# Designing a minibinder against the RNase P protein

This site posed a mixed chemical problem: a binder had to cover exposed aromatic side chains while also accommodating an aspartate, a stretch of open backbone and a rim rich in lysine. The target was the ribonuclease P protein component of Lactococcus lactis subsp. cremoris.

Target sequence: MAIKKTYRVKRSKDFDQIFSAKHSFANKRFVVYKLNTNQPHFRVGLSVSKKLGHAVLRNRIKRLLRHAVAEFKPYLVDEDFVIIARSGVETLSFEEVKKNLRHVLKLSKIYVDGEND

Starting 75-residue minibinder: QNEFERLFADYFAFVLDQADNDDEALEWLTSLFARNGVAKNLDDPAVRRKLRRIVAKGKEDPDEGAREMLRIVRQ

Predicted complex (target, then binder):
């Protein structure tokens, strides 16, 4: 398991607060919504729309995102955020997923003090 | 292009992805509307039937589902 449960946003109220803050950032492959909740560490939610494909494909995409976030963990600020995969993500290699995700996380200032792409 | 409508479309698709079934998604969405003071009778069975249909169809077309749900909630 790439990310422990304590690093995951789980409650609908928590997701609602993140979206209601309206702090959104996007690139071609991802949208990120964030909220500073003064947590002792980051918490992440992942979303892959059902229109991107069947469950097997969506689960693969979520798994790649979890592995990428786990690699980025030392560089992530202590905020709540939701990562939404956009159309085209399903065609990317793991390295391309990481590059695009890092880019949007830097744009949102969630990823700091680390590897540049 | 309405920024709120874009936000709600993202949120609607997210709820459908996270929920285990249509009833859970509907409860999540209706709880959001209730918490935000949206003036709509969410306990009306006719309204709930419409919302349930929108959730079911939204799995195939989340953008249209979101637009349709906003129309109902704004009435």
């Amino acid at each position: 398991m790439a990310i422990k449960k304590t690093y995951r946003v789980k409650r609908s109220k928590d997701f609602d607060q993140i979206f209601s803050a309206k702090h959104s950032f996007a690139n071609k492959r991802f949208v990120v919504y964030k909220l500073n909740t003064n947590q002792p560490h980051f918490r992440v939610g992942l979303s892959v729309s059902k229109k991107l494909g069947h469950a097997v494909l969506r689960n693969r995409i979520k798994r790649l995102l979890r592995h990428a976030v786990a690699e980025f963990k030392p560089y992530l600020v202590d905020e709540d955020f939701v990562i939404i995969a956009r159309s085209g993500v399903e065609t990317l290699s793991f390295e391309e997923v990481k590059k695009n995700l890092r880019h949007v996380l830097k744009l949102s200032k969630i990823y700091v003090d680390g590897e540049n792409d | 292009q309405n920024e709120f409508e874009r936000l709600f479309a993202d949120y609607f698709a997210f709820v459908l992805d996270q929920a285990d079934n249509d009833d859970e998604a509907l409860e999540w969405l209706t709880s959001l509307f209730a918490r935000n003071g949206v003036a709509k009778n969410l306990d009306d069975p006719a309204v709930r039937r419409k919302l349930r249909r929108i959730v079911a169809k939204g799995k195939e077309d989340p953008d249209e589902g979101a637009r349709e749900m906003l129309r109902i909630v704004r009435q």

All structures and outcomes here were computed from models of the complex, and none was measured.

The binder's first helix laid Leu7, Asp10, Tyr11 and Phe14 across the target's aromatic patch of Phe15, Phe19 and Tyr33. Its second helix faced target Asp16, and later helices reached target Lys50 and Lys51. Each mutant was made from, and compared with, the best design so far, called the template. Swaps always refer to binder residues.

## The aromatic patch and its polar borders

Leu7Met gave a far better predicted binder and became the template. Like the leucine, this first-helix methionine lay against target Phe19, Lys22 and Tyr33, so its longer, unbranched chain may simply have fitted them better. Binder Arg35 gained packing against target Asp16, but hydrogen bonds to that aspartate and a salt bridge to target Lys51 disappeared. The contacts did not explain the size of the gain.

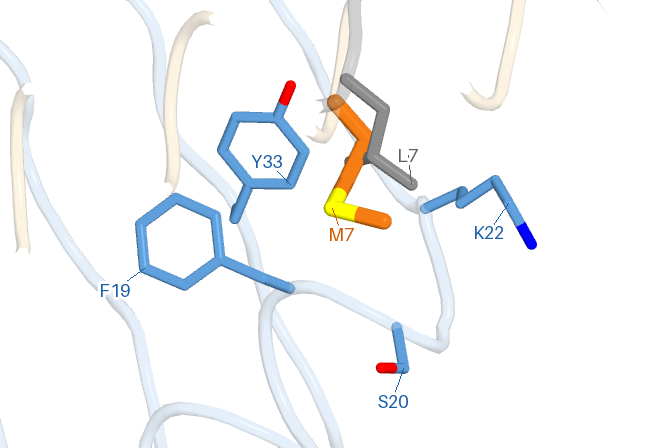
Leu7Met, with the old side chain in gray, the new one in orange, and target Phe19, Ser20, Lys22 and Tyr33 in blue. Each close-up shows one of several predicted models, with close polar atoms joined by dashes; the text goes by what most predictions agree on, which may be fewer bonds.

Lys59Gln left predicted binding about the same and was not kept. The fourth-helix lysine had rested against target Lys50. Glutamine preserved that contact, added a hydrogen bond and removed a pairing of like charges, all to no clear benefit.

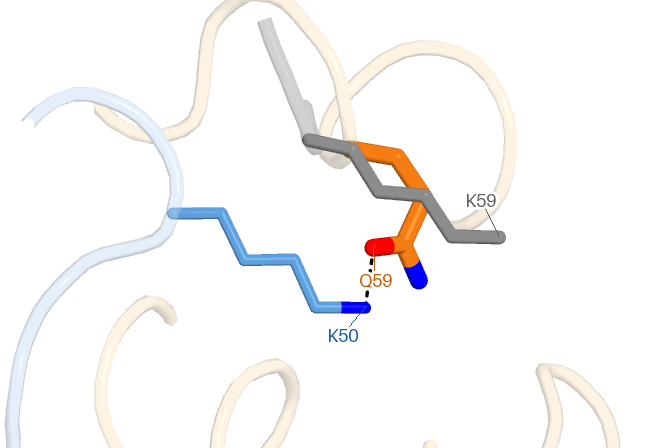
Lys59Gln beside target Lys50.

Arg6Tyr + Trp28Gln + Arg35Ala was a far poorer predicted binder, and it could not be placed reliably on the target. In the template, Arg6 had only grazed target Tyr33, whereas Trp28 had covered target Ser12 and Phe15, and Arg35 had formed a salt bridge with target Asp16. Stripping those second-helix contacts was a plausible cause, but no swap was isolated.

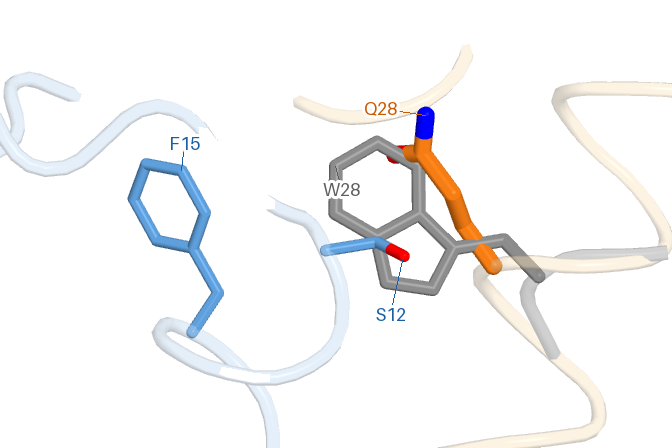
Trp28Gln with target Ser12 and Phe15.

With Phe14Leu + Lys59Asn, the design became a better predicted binder, and both swaps were carried forward. Leu14 kept the phenylalanine's contacts with target Phe15, Phe19 and Ser47 but no longer reached target Val82. Asn59 hydrogen-bonded to target Lys50, and binder Asp63 regained its salt bridge to target Lys51, while packing on target Lys22 was lost. Since glutamine at 59 had made a similar bond without benefit, the leucine may have mattered more, though it was never tested alone.

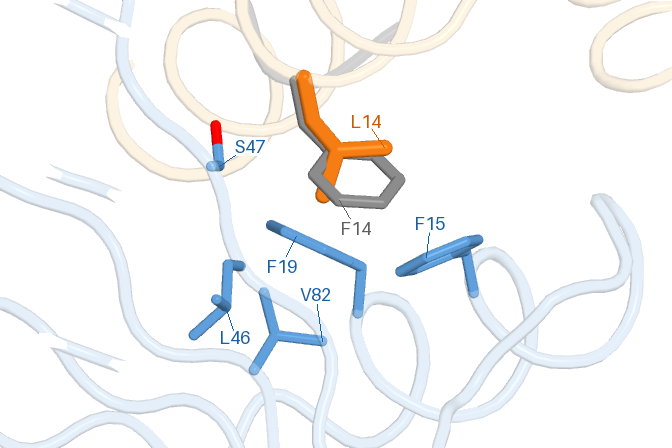
Phe14Leu among target Phe15, Phe19, Leu46, Ser47 and Val82.

Met7Ile + Leu16Tyr + Trp28Leu produced a far poorer predicted binder, with no trustworthy model of the complex. Met7 had touched target Phe19 and Tyr33, the backbone of Leu16 had bonded to target Lys50, and Trp28 had lain on target Ser12 and Phe15. Branching at 7, added bulk at 16 or loss of the indole could each have been responsible.

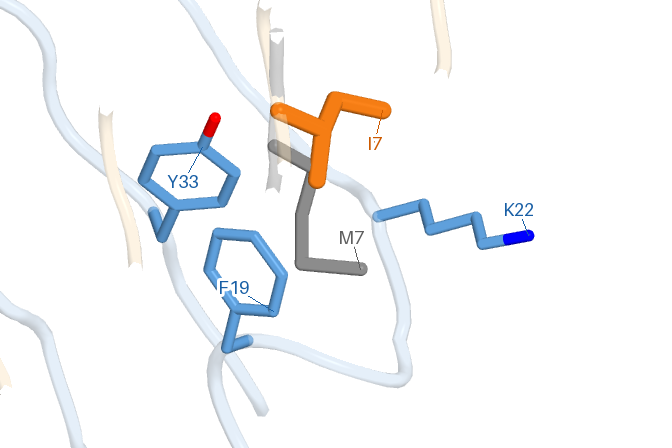
Met7Ile near target Phe19, Lys22 and Tyr33.

Asp10Glu + Asn36Ser made no real difference to predicted binding, so the template stood. The longer acid still hydrogen-bonded to target Tyr33 and touched target Ile84, although it stopped packing against the tyrosine. Serine gave up the asparagine's marginal contact with target Asp16.

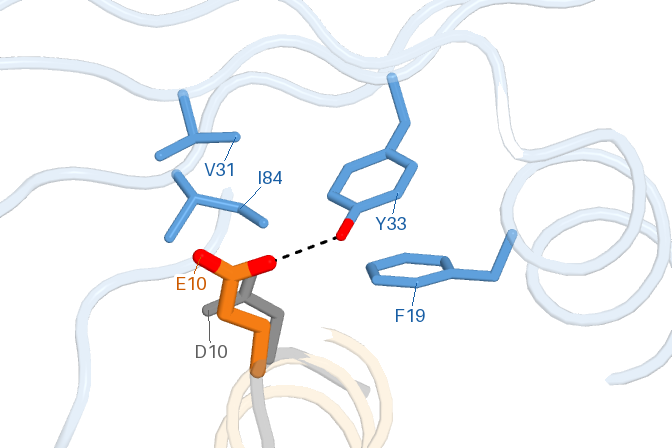
Asp10Glu with target Phe19, Val31, Tyr33 and Ile84.

## The second helix and target Asp16

Asn36His + Val38Leu was a better predicted binder and took over as the template. Where asparagine had only brushed target Asp16, histidine reached target Ser20 with a hydrogen bond. Position 38, in the third helix, had no stable target contact before or after. Binder Glu3 and Met7 also returned to target Lys22, and binder Asp10 settled against target Phe19. The new bond offered the simplest explanation, but an indirect effect of Leu38 remained possible.

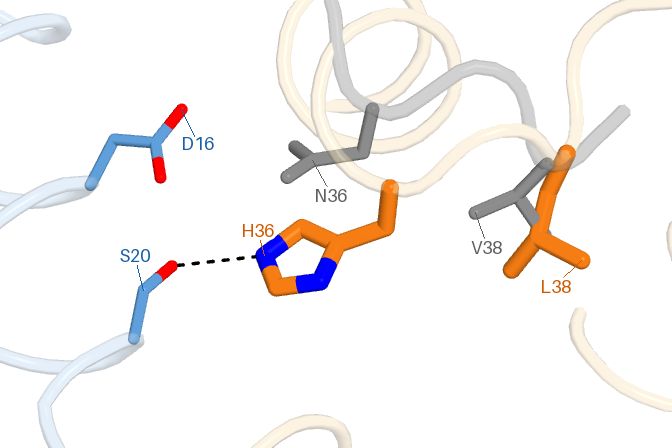
Asn36His + Val38Leu, shown with target Asp16 and Ser20.

Leu32Phe + Val55Ile + Lys57Arg yielded a better predicted binder, and all three swaps were kept. Phe32 leaned on target Asp16 as leucine had, while the two fourth-helix positions stayed off the target. Binder His36 gained a hydrogen bond to target Asp16. A subtle repacking of the binder might have helped, but no single swap could be credited.

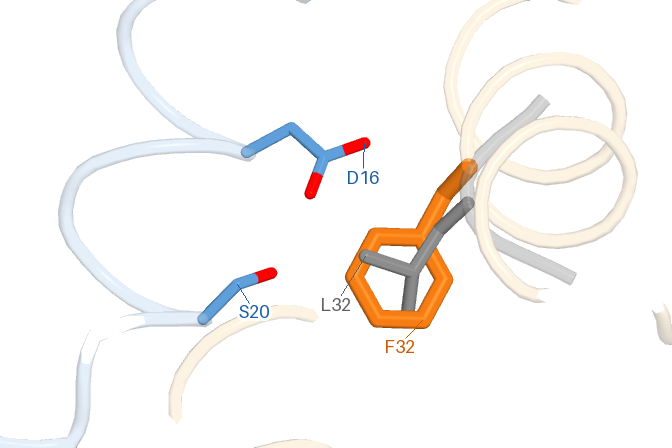
Leu32Phe next to target Asp16 and Ser20.

Asp22Thr + Ser31Pro came out level with the template in predicted binding and was set aside. Position 22 remained out of contact, and Pro31 just skimmed target Asp16. That aspartate gained a hydrogen bond from the backbone of binder Phe32 and lost the one from His36. Binder Asp17 also lost packing on target Val48 and a salt bridge to target Arg58. Proline often disrupts helices, yet it appeared tolerated here.

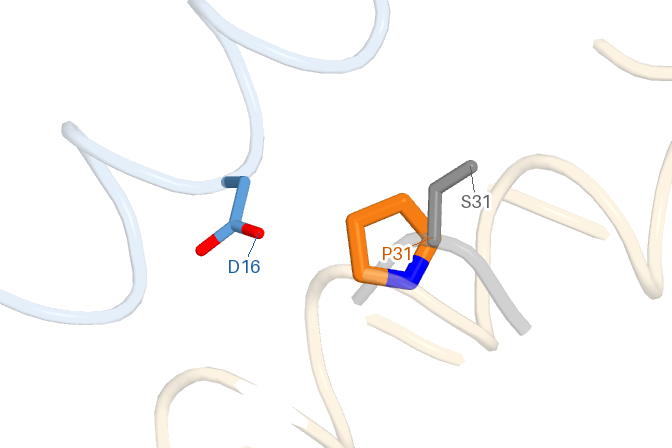
Ser31Pro near target Asp16.

## The Tyr33 edge and the outer helices

After Phe4Tyr + Arg6Gln + Asp10Glu, predicted binding was essentially unchanged, as was the template. Position 4 stayed at the fringe of target Lys22, and position 6 lost its faint contact with target Tyr33. Glu10 no longer touched target Phe19 but held the hydrogen bond to target Tyr33, again suggesting that either acid could serve.

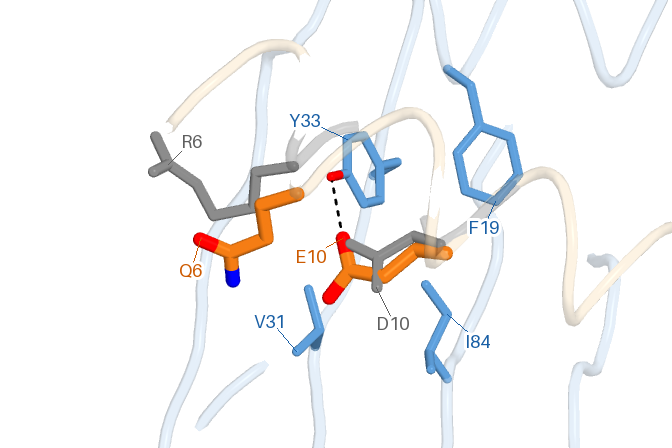
Asp10Glu + Arg6Gln with target Phe19, Val31, Tyr33 and Ile84.

Ala56Val was neither a better nor a poorer predicted binder, and it was dropped. Neither side chain at this fourth-helix position made lasting contact with the target.

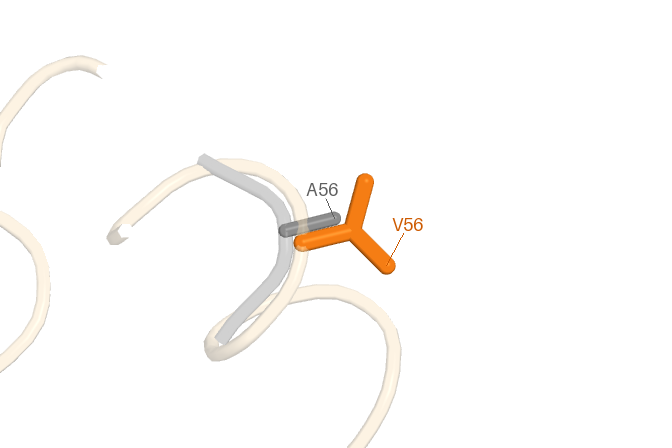
Ala56Val, with no target residue close enough to draw.

Arg35Gly + Asn59Ser roughly matched the template in predicted binding and was not adopted. Glycine gave up the arginine's packing and salt bridge with target Asp16, and binder His36 lost its bond to the same residue. Ser59 touched target Lys50 without the asparagine's hydrogen bond. These polar contacts seemed dispensable, perhaps because water could replace them.

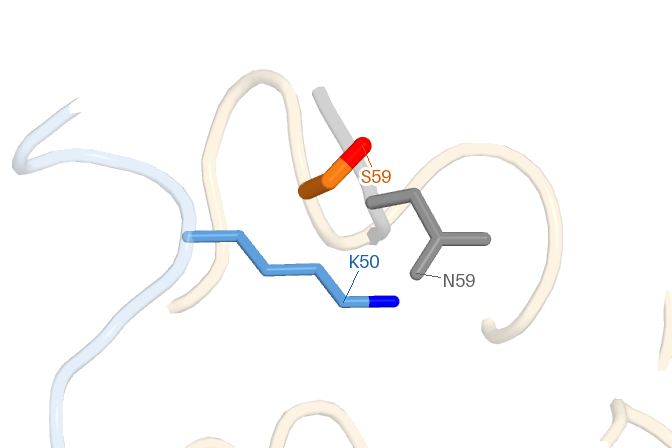
Asn59Ser beside target Lys50.

Asp22Thr + Phe32Leu gave a comparable predicted binder, leaving the template in place. Thr22 stayed off the target, and Leu32 packed against target Asp16 as the ring had. Binder His36 lost its bond to that aspartate, and binder Asp17 lost its Val48 packing and Arg58 salt bridge on the target. The tolerated return to leucine argued against crediting Phe32 alone for the earlier gain.

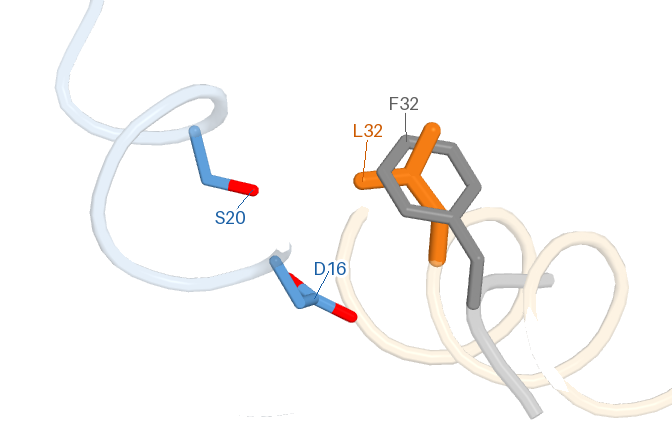
Phe32Leu with target Asp16 and Ser20.

Phe4Lys + Asp10Leu made a poorer predicted binder. Lys4, like the phenylalanine, scarcely reached target Lys22. Leu10 still lay against target Tyr33 and Ile84, but it lost target Phe19 and could not hydrogen-bond to the tyrosine. Binder Met7 also left target Lys22, and binder His36 lost its bond to target Ser20. The missing carboxylate was a likely cause, although a new positive charge near a target lysine could have contributed.

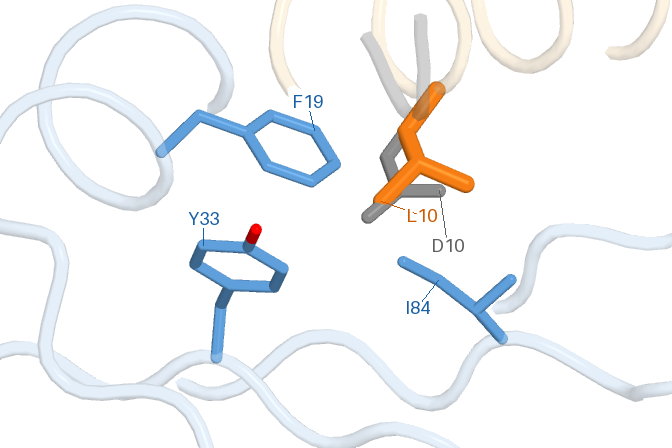
Asp10Leu against target Phe19, Tyr33 and Ile84.

Asp10Gln + Ala13Ile turned out to be a far poorer predicted binder. Gln10 retained packing with target Phe19, Tyr33 and Ile84 but not the hydrogen bond. Ala13 had lightly touched target Ser47 and Ser49, whereas isoleucine pressed against the latter. Contacts with target Lys22, Lys50 and Arg58 were lost elsewhere, suggesting that the bulkier side chain may have shifted the binder and compounded the loss of the acid.

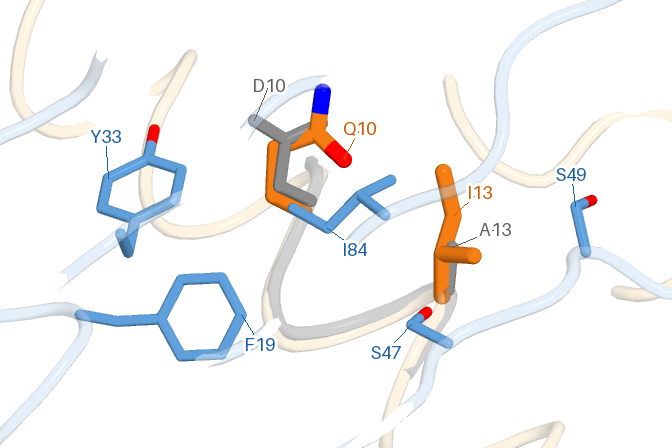
Asp10Gln + Ala13Ile with target Phe19, Tyr33, Ser47, Ser49 and Ile84.

Glu24Asp had no appreciable effect on predicted binding and was not retained. It preserved the charge at a second-helix position where neither acid engaged the target.

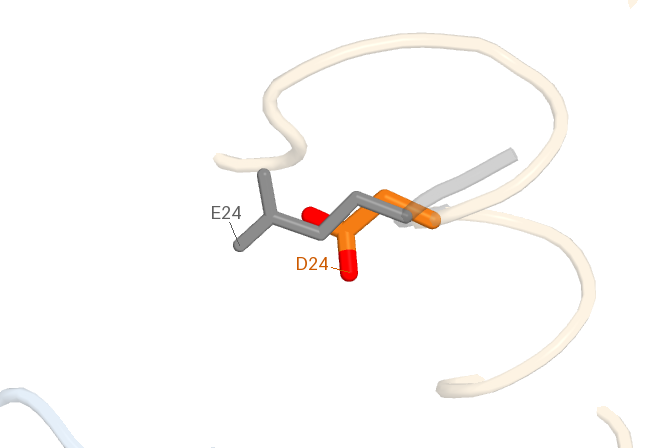
Glu24Asp, with no target residue near enough to be shown.

## The whole interface

The best design was the template that emerged from Leu32Phe + Val55Ile + Lys57Arg, which also carried Leu7Met, Phe14Leu, Asn36His, Val38Leu and Lys59Asn. It was a far better predicted binder than the start, with a confidently modelled interface.

Final sequence: QNEFERMFADYFALVLDQADNDDEALEWLTSFFARHGLAKNLDDPAVRRKLRRIIARGNEDPDEGAREMLRIVRQ

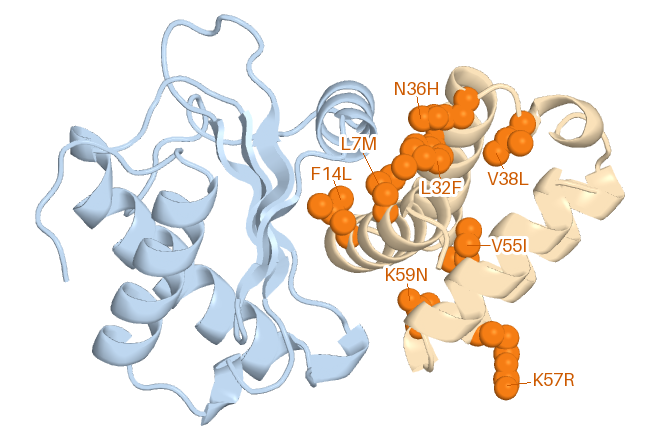
The final complex, with the target in pale blue, the binder in pale orange and side chains that differ from the start as orange spheres.

The predictions favored a first helix that covered the target's aromatic patch with Met7, Tyr11 and Leu14. Methionine at 7 was the only gain traced to a single swap. Alongside these, they favored an acid at binder position 10, either aspartate or glutamate, to accept a hydrogen bond from target Tyr33. Binder Asp17 and Gln18 bonded to the target backbone at Val48 and Leu46, with the aspartate also pairing with target Arg58 and Lys62, but neither was varied.

On the binder's second helix, the favored arrangement put Trp28 over target Ser12 and Phe15, leucine or phenylalanine at 32, and histidine at 36 within reach of target Ser20. The polar contacts from binder positions 35 and 59 looked negotiable.

The changes to avoid in the binder were removing the acid at 10, enlarging Ala13 and replacing Trp28. Each occurred only in poorer predicted binders, though always together with other swaps, so these cautions remained inferences.